Substitutions in a nanobody designed against a Bacteroides helix-turn-helix protein

Target, a helix-turn-helix domain containing protein from Bacteroides: MNNMERLPADTFFLDLELRQEVERMASLGYAPDDIASYLGLDAEIFVFDAGREGTTVYSLMRQGALKAGVGVELKLQEQALSGDLDAMELLEKVRGRRSFEIIVKQIDEDEFG

Starting nanobody (VHH), numbered sequentially rather than by an antibody scheme: QVQLVETGGGLVQPGGSLKLSCAASGSISSFFSMGWYRQAPGKQRELVATMYRSGETNSEDSVKGRFTISRDNAKNTVYLQMNSLKPEDTAVYYCNAIESDPGGLDYWGQGTQVTVSS

In silico complex, binder last:
């Protein structure tokens, strides 16, 4: 058995300052190629690592995006629980499509009684 | 499936030199990158130096100016020339190759021990 064949690997180095900058820009919603361009990094290499689960870049992009998304989703959930139908639709879109079919089916049933 | 075989490790005094070799069982020109990682006792594995398909290289700050990565496509071999070795360079050194294709595999050698000073 060779555990080493399955471990993700970084293809380049990010020092601590660059790691902090990547995470910050990811939390602001910037795409990997734009982040690389802003920071003066090779975009092909950066984007390659950003797409490989387990790399440092992948983790920083995910951590930044999660920090940004948590606040937005919590606000949508509060609005949906208070009866805001637009917030309900947005929350459903964010969480997936399962409830969409139920809503469409309910509209059709209301038209025919 | 690609196999990677490292050679060239050993015991060396501080300030000495070693040249590691990594022979691949197939063409190395198709990989996104090939490179060297190391793992010292009780530490996580860290990237030492890498060479991309383009021929560009990148290396850890602590080895810049001391370690040089190179390749010989005809021999399907990547090298790590290690100069001015220090006790903190003591580790198992692993060769790595990363496929270009999305969802491709990372390949690893079994490692070669480098020990600086006794």
């Amino acid at each position: 058995m060779n555990n080493m064949e399955r471990l993700p690997a970084d293809t380049f180095f990010l020092d601590l300052e660059l790691r902090q900058e990547v995470e910050r820009m990811a939390s602001l919603g910037y795409a990997p190629d734009d982040i690389a361009s802003y920071l003066g990094l090779d975009a092909e290499i950066f984007v390659f690592d950003a797409g490989r689960e387990g790399t440092t870049v992948y983790s920083l992009m995910r951590q930044g995006a999660l920090k940004a998304g948590v606040g937005v989703e919590l606000k949508l959930q509060e609005q949906a629980l208070s009866g805001d139908l637009d917030a309900m639709e947005l929350l459903e879109k964010v969480r997936g499509r399962r409830s969409f079919e139920i809503i469409v089916k309910q509209i059709d049933e209301d038209e025919f009684g | 499936q690609v196999q990677l075989v490292e050679t060239g490790g050993g015991l060396v005094q501080p300030g000495g030199s070693l040249k590691l070799s990594c022979a691949a069982s197939g063409s190395i020109s198709s990989f996104f990158s090939m490179g060297w990682y190391r793992q010292a006792p009780g530490k996580q594995r860290e990237l030492v130096a890498t060479m991309y398909r383009s021929g560009e290289t990148n290396s850890e700050d602590s080895v810049k100016g001391r370690f040089t990565i190179s390749r010989d496509n005809a021999k399907n071999t990547v090298y790590l020339q290690m100069n001015s070795l220090k006790p903190e360079d003591t580790a198992v050194y692993y060769c790595n190759a990363i496929e270009s294709d999305p969802g491709g595999l990372d390949y690893w050698g079994q490692g070669t021990q480098v020990t600086v000073s006794s």

All structures and effects on binding described here are computed predictions, not measurements.

1. The variant F32M/R53Y/N96A scores below the starting design, which remains the current lead. In the lead, binder F32 in CDR1 packs against target T11, I45 and F48, while binder R53 has no steady contact and N96 only grazes target A9. The variant cannot be placed on the target with confidence. Removing an aromatic ring from a largely hydrophobic patch is a plausible cost, but the substitutions cannot be separated.

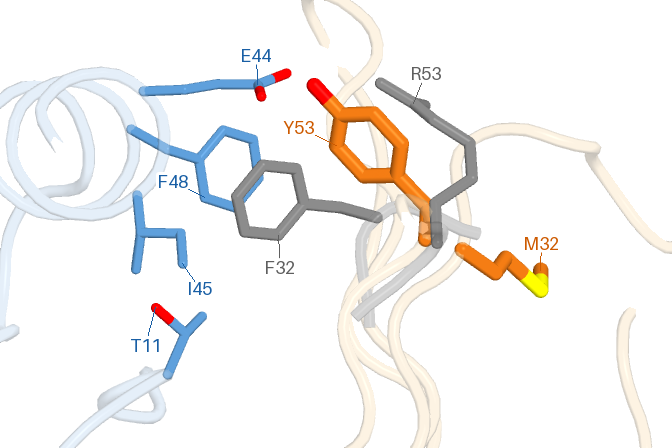
F32M/R53Y overlaid on the earlier design's pose, with old side chains in gray, new ones in orange and target T11, E44, I45 and F48 in blue. Dashes in these pictures mark polar contacts in a single prediction; the text goes by what most predictions agree on, which may be fewer bonds.

2. Y52H, in CDR2, scores about level with the current lead and is not kept. The tyrosine hydrogen-bonds to the backbone of target T11 and rests against T11 and I45. Histidine is also a polar ring and might serve similarly, but the variant's pose is too uncertain to show this.

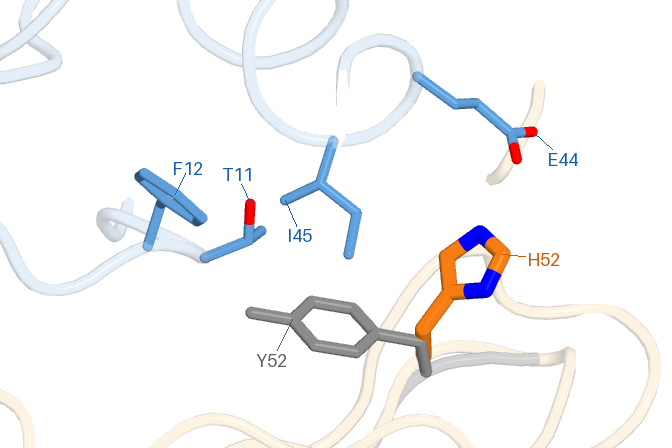
Y52H beside target T11, F12, E44 and I45.

3. Y52H/E56T/I98G is predicted to stabilize the complex and becomes the current lead. Binder H52 packs against target E44 and I45, without the tyrosine's bond to T11. Binder E56 lay near the like-charged target D42, whereas T56 contacts I45. In CDR3, G98 gives up most of the isoleucine's packing on target F48 and R52. Binder F32 trades target T11 and I45 for E44, and binder S33 and L47 gain contact with target F48 and T11, respectively. Relief of charge repulsion may explain the gain, although E56T is not tested alone.

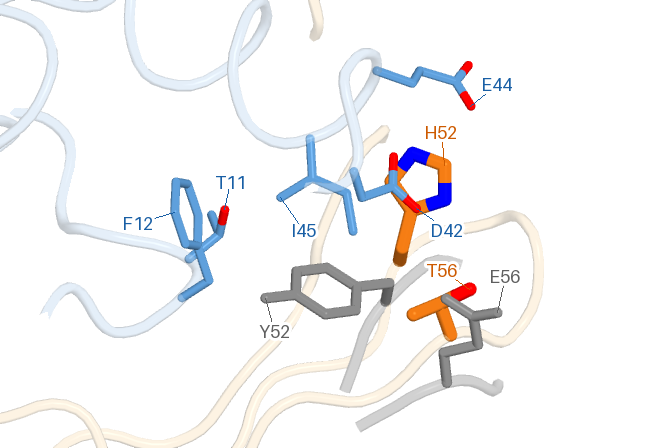
Y52H/E56T with target T11, F12, D42, E44 and I45.

4. H52R/L105I scores far below the current lead and is discarded. In the lead, binder H52 lies against target E44 and I45, and L105 in CDR3 against target R6 and L7. No reliable pose emerges for the variant. A long, flexible arginine may fit poorly in place of a ring despite the acidic residues nearby, but the altered branching at binder position 105 could also matter.

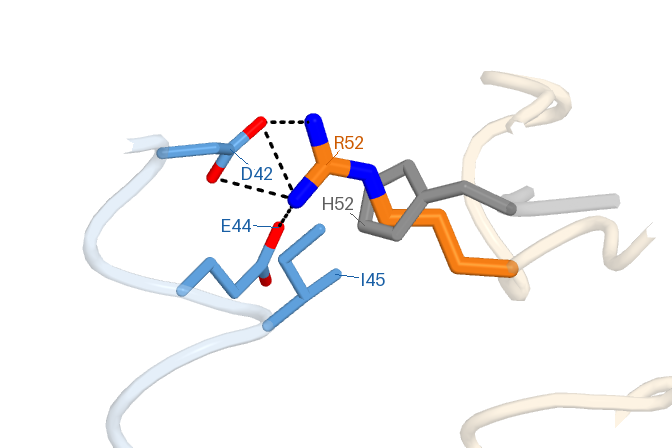
H52R near target D42, E44 and I45.

5. T50V, in CDR2, scores above the current lead and is carried forward. Threonine both packs against target T11 and hydrogen-bonds to its backbone. Valine, with a methyl in place of the hydroxyl, keeps only the packing, and binder H52 now also contacts T11. The site appears to favor a small nonpolar group even at the price of a hydrogen bond.

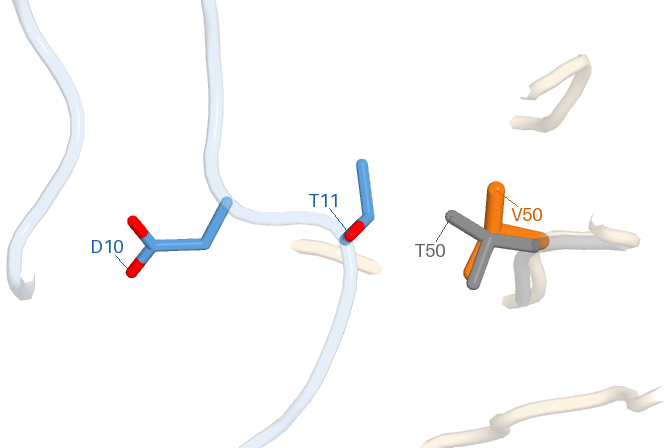
T50V next to target D10 and T11.

6. G98L is predicted to destabilize the complex, so glycine stays. Leucine packs against target F48 and R52, which glycine hardly reaches. Elsewhere, binder D106 loses contact with target P8, W108 loses its bond to the backbone of target L7, and L47 exchanges target F13 for D10. Binder D61 gains contact with F13 but approaches the like-charged target D15. These rearrangements may outweigh the added packing.

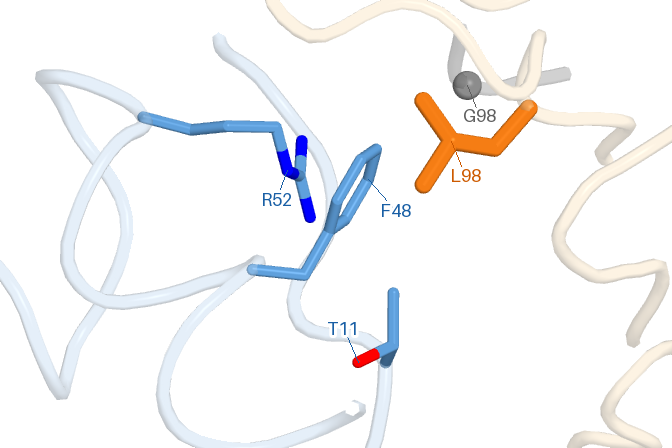
G98L with target T11, F48 and R52.

7. V50A leaves predicted stability essentially unchanged, and the current lead keeps valine. Alanine contacts target T11 as valine does. This suggests that valine's advantage over threonine comes from its nonpolar character more than from its bulk.

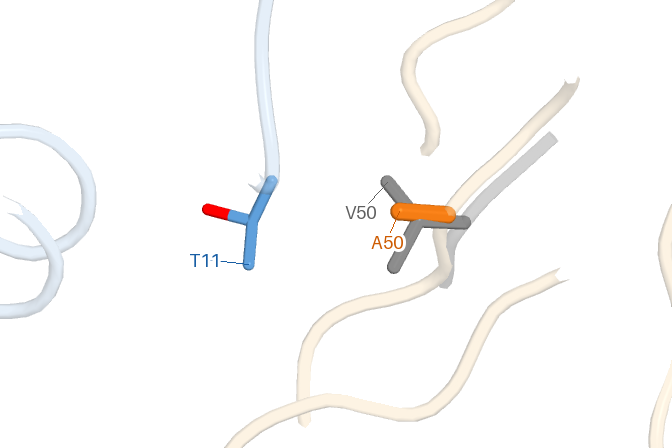
V50A beside target T11.

8. F32L/D106Q is predicted to destabilize the complex greatly and is not adopted. Binder F32 covers target E44, I45 and F48 in the lead. D106, in CDR3, hydrogen-bonds to the target backbone at R6 and A9, packs against P8 and forms a salt bridge with target R52. The variant has no dependable pose, and the loss of the ring, the longer uncharged glutamine or both could be responsible.

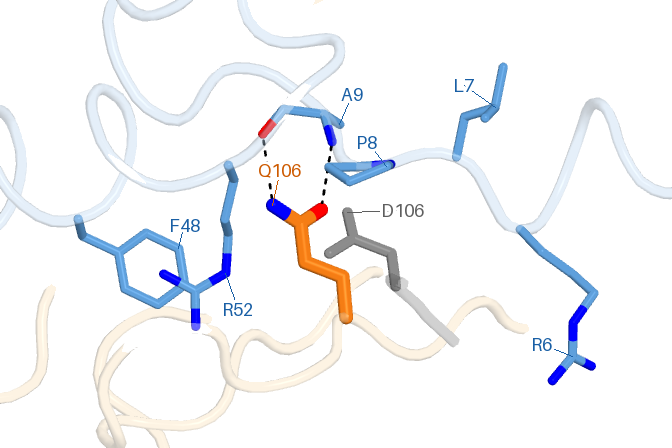
D106Q among target R6, L7, P8, A9, F48 and R52.

9. G98I, which restores the starting residue, scores on a par with the current lead and is not retained. Isoleucine regains the packing on target F48 and R52, and binder R53 forms a salt bridge with target E44. Binder N58 moves its hydrogen bond from the backbone of target T11 to that of F13, L47 trades target F13 for D10, and T56 leaves target I45. Gains and losses seem to cancel. Glycine is thus not required here, and the contrast with leucine suggests that shape matters more than size.

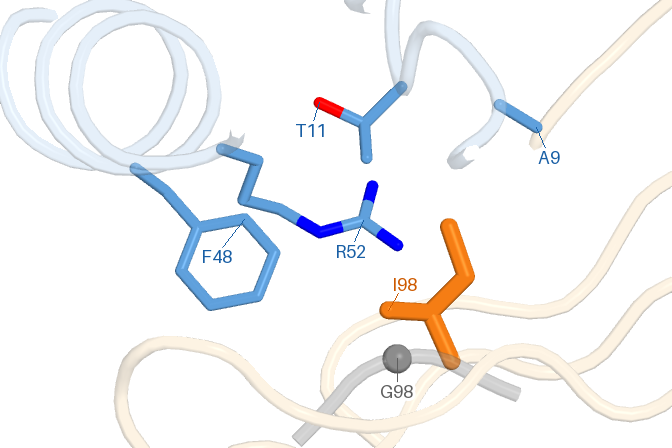
G98I with target A9, T11, F48 and R52.

10. With G98D, the design scores far below the current lead, which stands. Glycine only brushes target F48 and R52, and the variant's placement is uncertain. Aspartate could in principle pair with target R52, but the cost of stripping water from a carboxylate beside F48 may dominate.

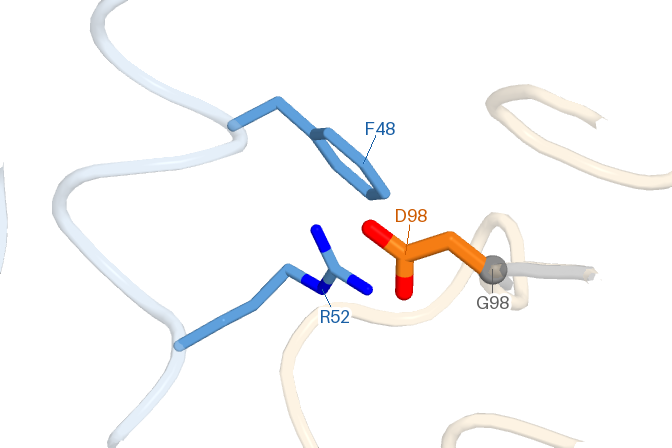
G98D overlaid on the earlier design's pose, near target F48 and R52.

11. S33R/G103D brings a large predicted destabilization and is dropped. In the lead, binder S33 in CDR1 lightly touches target T11 and F48, and G103 in CDR3 shares a backbone hydrogen bond with target G51. The variant's contacts cannot be assigned reliably. Arginine may crowd the interface, or aspartate may disfavor a loop shape that glycine allows.

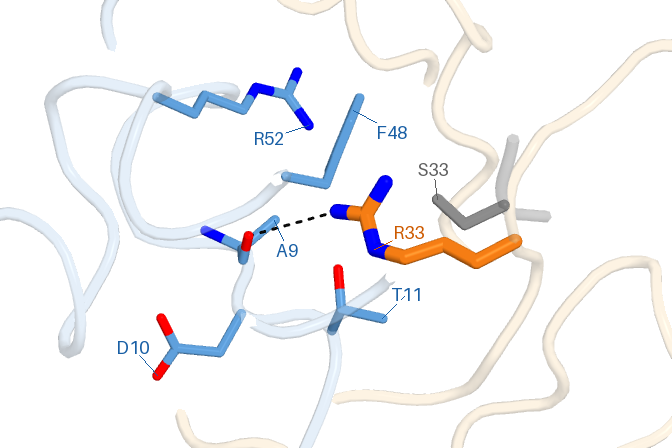
S33R with target A9, D10, T11, F48 and R52.

12. F32D/N58L/L105P scores far below the current lead and is set aside. It puts a charge where binder F32 meets target E44, I45 and F48, and removes the amide of N58, a CDR2 residue that bonds to the backbone of target T11 and touches F12. It also replaces binder L105, which contacts target R6 and L7, with a rigid proline. Any of these could be costly, and there is no trustworthy pose to distinguish them.

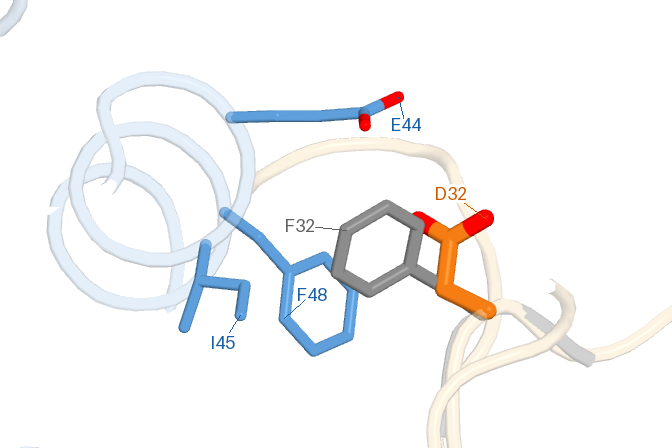
F32D overlaid on the earlier design's pose, with target E44, I45 and F48.

13. S33H is predicted to destabilize the complex, and serine is retained. Histidine packs against target T11 and F48, which serine only skims, but binder L47 loses its contact with target F13. A larger side chain here may gain local contact at the expense of the fit along the target loop.

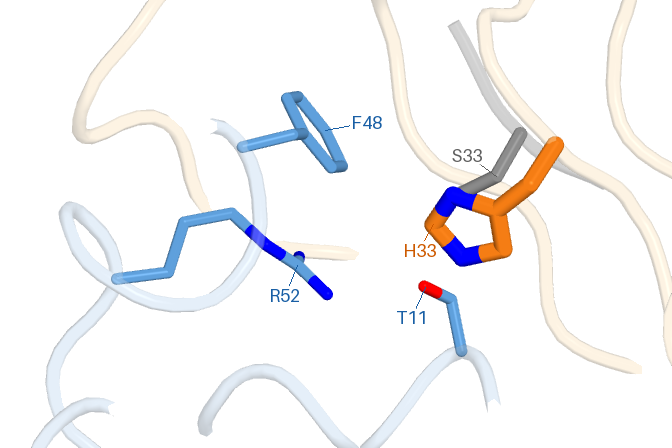
S33H beside target T11, F48 and R52.

14. H52F/G98I scores far below the current lead and is not kept. Phenylalanine preserves the packing on target T11 and I45 but cannot make the hydrogen bonds that H52 forms with T11 in the lead. I98 again contacts target F48 and R52, while binder L47, V50 and T56 lose target F13, T11 and I45, respectively. Because G98I alone is neutral in this lead, the result points to H52F, by itself or in combination, and suggests that the ring's polar atoms matter.

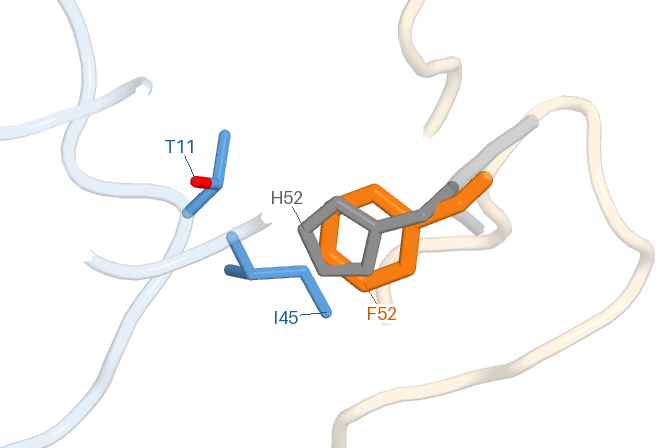
H52F with target T11 and I45.

15. V50E is predicted to destabilize the complex severely, so valine remains. Valine sits against target T11, whereas the glutamate variant finds no well-defined pose. A longer, charged side chain probably suits this close-packed site poorly, especially near the acidic target D10. That reading agrees with valine and alanine faring alike and with valine outscoring the polar threonine.

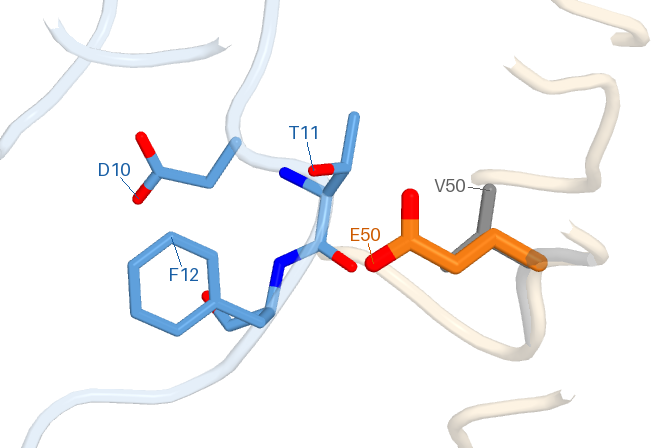
V50E overlaid on the earlier design's pose, near target D10, T11 and F12.

16. S59Y/G98L/D106N scores far below the current lead and is discarded. Binder Y59, like the serine in this CDR2 position, scarcely reaches target F13, and L98 packs against target F48 and R52. N106 lacks the aspartate's salt bridge to target R52 and bonds to the target backbone at E5 and L7 instead of R6 and A9. The binder shifts, bringing its R53 into a salt bridge with target E44 but costing N58 its bond to target T11 and W108 its packing on target R6. G98L is unfavorable alone, but the source of the larger drop is unresolved.

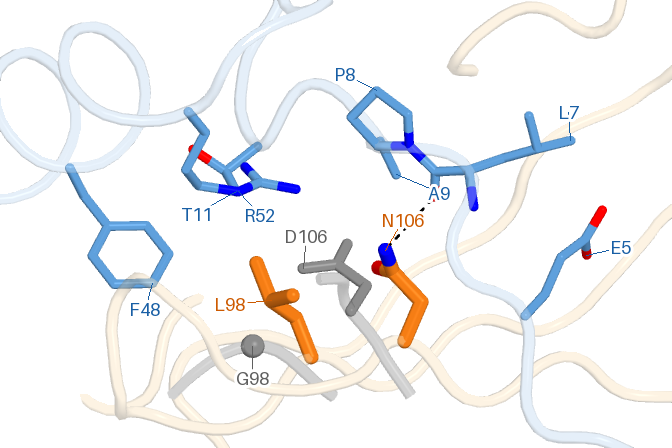
G98L/D106N with target E5, L7, P8, A9, T11, F48 and R52.

17. L105G/D106N is predicted to stabilize the complex and becomes the current lead. Binder G105 gives up the leucine's packing on target R6 and L7, and its backbone hydrogen-bonds to target R52. N106 loses the salt bridge and the bond to target A9, but still bonds to the backbone of R6 and packs against P8. Glycine may let CDR3 turn its backbone toward the arginine, compensating for the lost charge pair. Neither substitution is isolated, so the gain belongs to the two together.

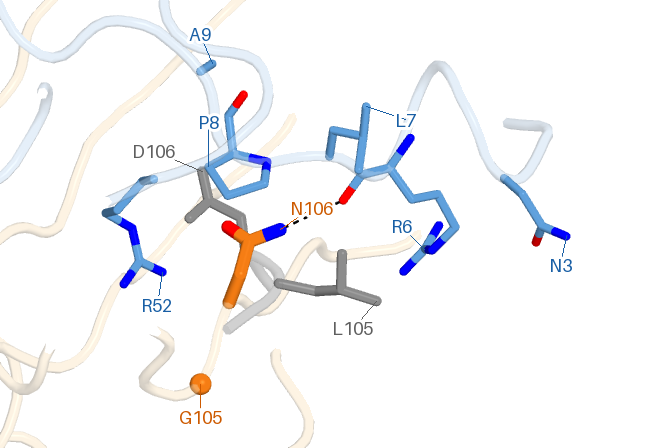
L105G/D106N with target N3, R6, L7, P8, A9 and R52.

18. A large destabilization is predicted for N58D/S100N/G104P, leaving the current lead in place. Binder N58 bonds to the backbone of target T11 and rests on F12, while S100 and G104 in CDR3 only graze target F48 and R52, respectively. The variant cannot be positioned reliably. Aspartate lacks the amide's hydrogen-bond donor and proline restricts the loop, and either might account for the result.

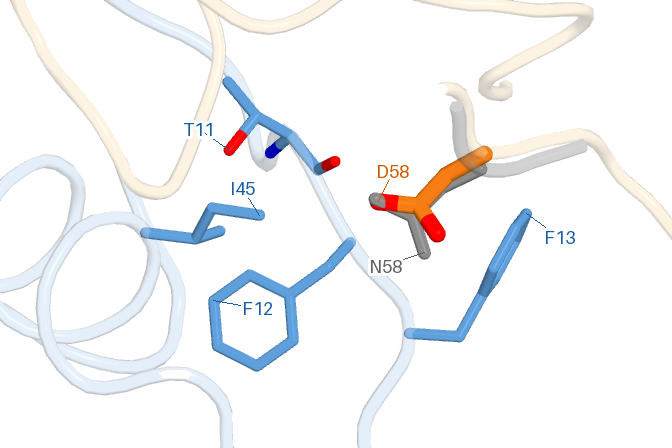
N58D overlaid on the earlier design's pose, with target T11, F12, F13 and I45.

19. H52Q/S59D/G98D scores far below the current lead and is not adopted. Binder H52 hydrogen-bonds to target T11 and packs against T11 and I45, whereas S59 makes only marginal contact with target F13, as G98 does with target F48 and R52. The variant's pose is unresolved. G98D was strongly unfavorable alone in an earlier lead and may suffice here, so little can be inferred about the other substitutions.

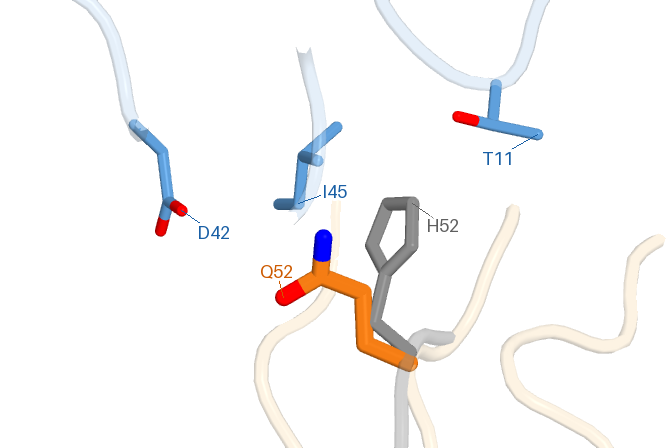
H52Q overlaid on the earlier design's pose, near target T11, D42 and I45.

The best design overall is variant 17, which carries T50V/Y52H/E56T/I98G/L105G/D106N. It scores far above the starting design, and its interface is predicted with moderate confidence.

Final sequence: QVQLVETGGGLVQPGGSLKLSCAASGSISSFFSMGWYRQAPGKQRELVAVMHRSGTTNSEDSVKGRFTISRDNAKNTVYLQMNSLKPEDTAVYYCNAGESDPGGGNYWGQGTQVTVSS

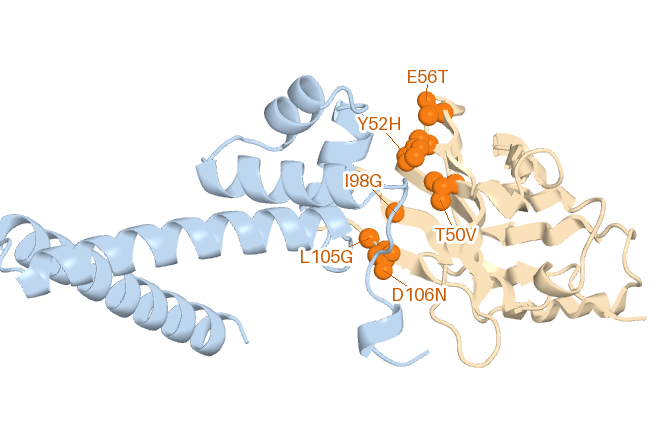
The final complex, with the target in pale blue, the binder in pale orange and side chains that differ from the start as orange spheres.

The predictions favor a binder that grips the target loop from L7 to F13 together with the helical patch of E44, I45 and F48. Framework residues supply much of the modelled contact, although their substitution is untested: binder Y37 meets target A9 and D10, L47 covers target T11 to F13, and W108 packs against target M1, R6 and A9 and bonds to the nearby backbone.

Around target T11, the favored binder residues are a small nonpolar one at 50 (valine or alanine) and a ring able to hydrogen-bond at 52, with N58 bonding to the target backbone. Against the helix, they are a small residue at 33, a neutral threonine at 56 in place of an acid near target D42, and the aromatic F32. Binder position 98 accepts glycine or isoleucine, and the pair G105 and N106 is preferred even though it forgoes a salt bridge. The evidence for binder positions 32, 56, 58, 105 and 106 comes only from combined substitutions.

The clearest things to avoid in the binder are glutamate at 50 and aspartate at 98, and probably phenylalanine at 52. Histidine at 33 and leucine at 98 are also disfavored: each adds local packing, yet disturbs contacts elsewhere and is predicted to weaken binding.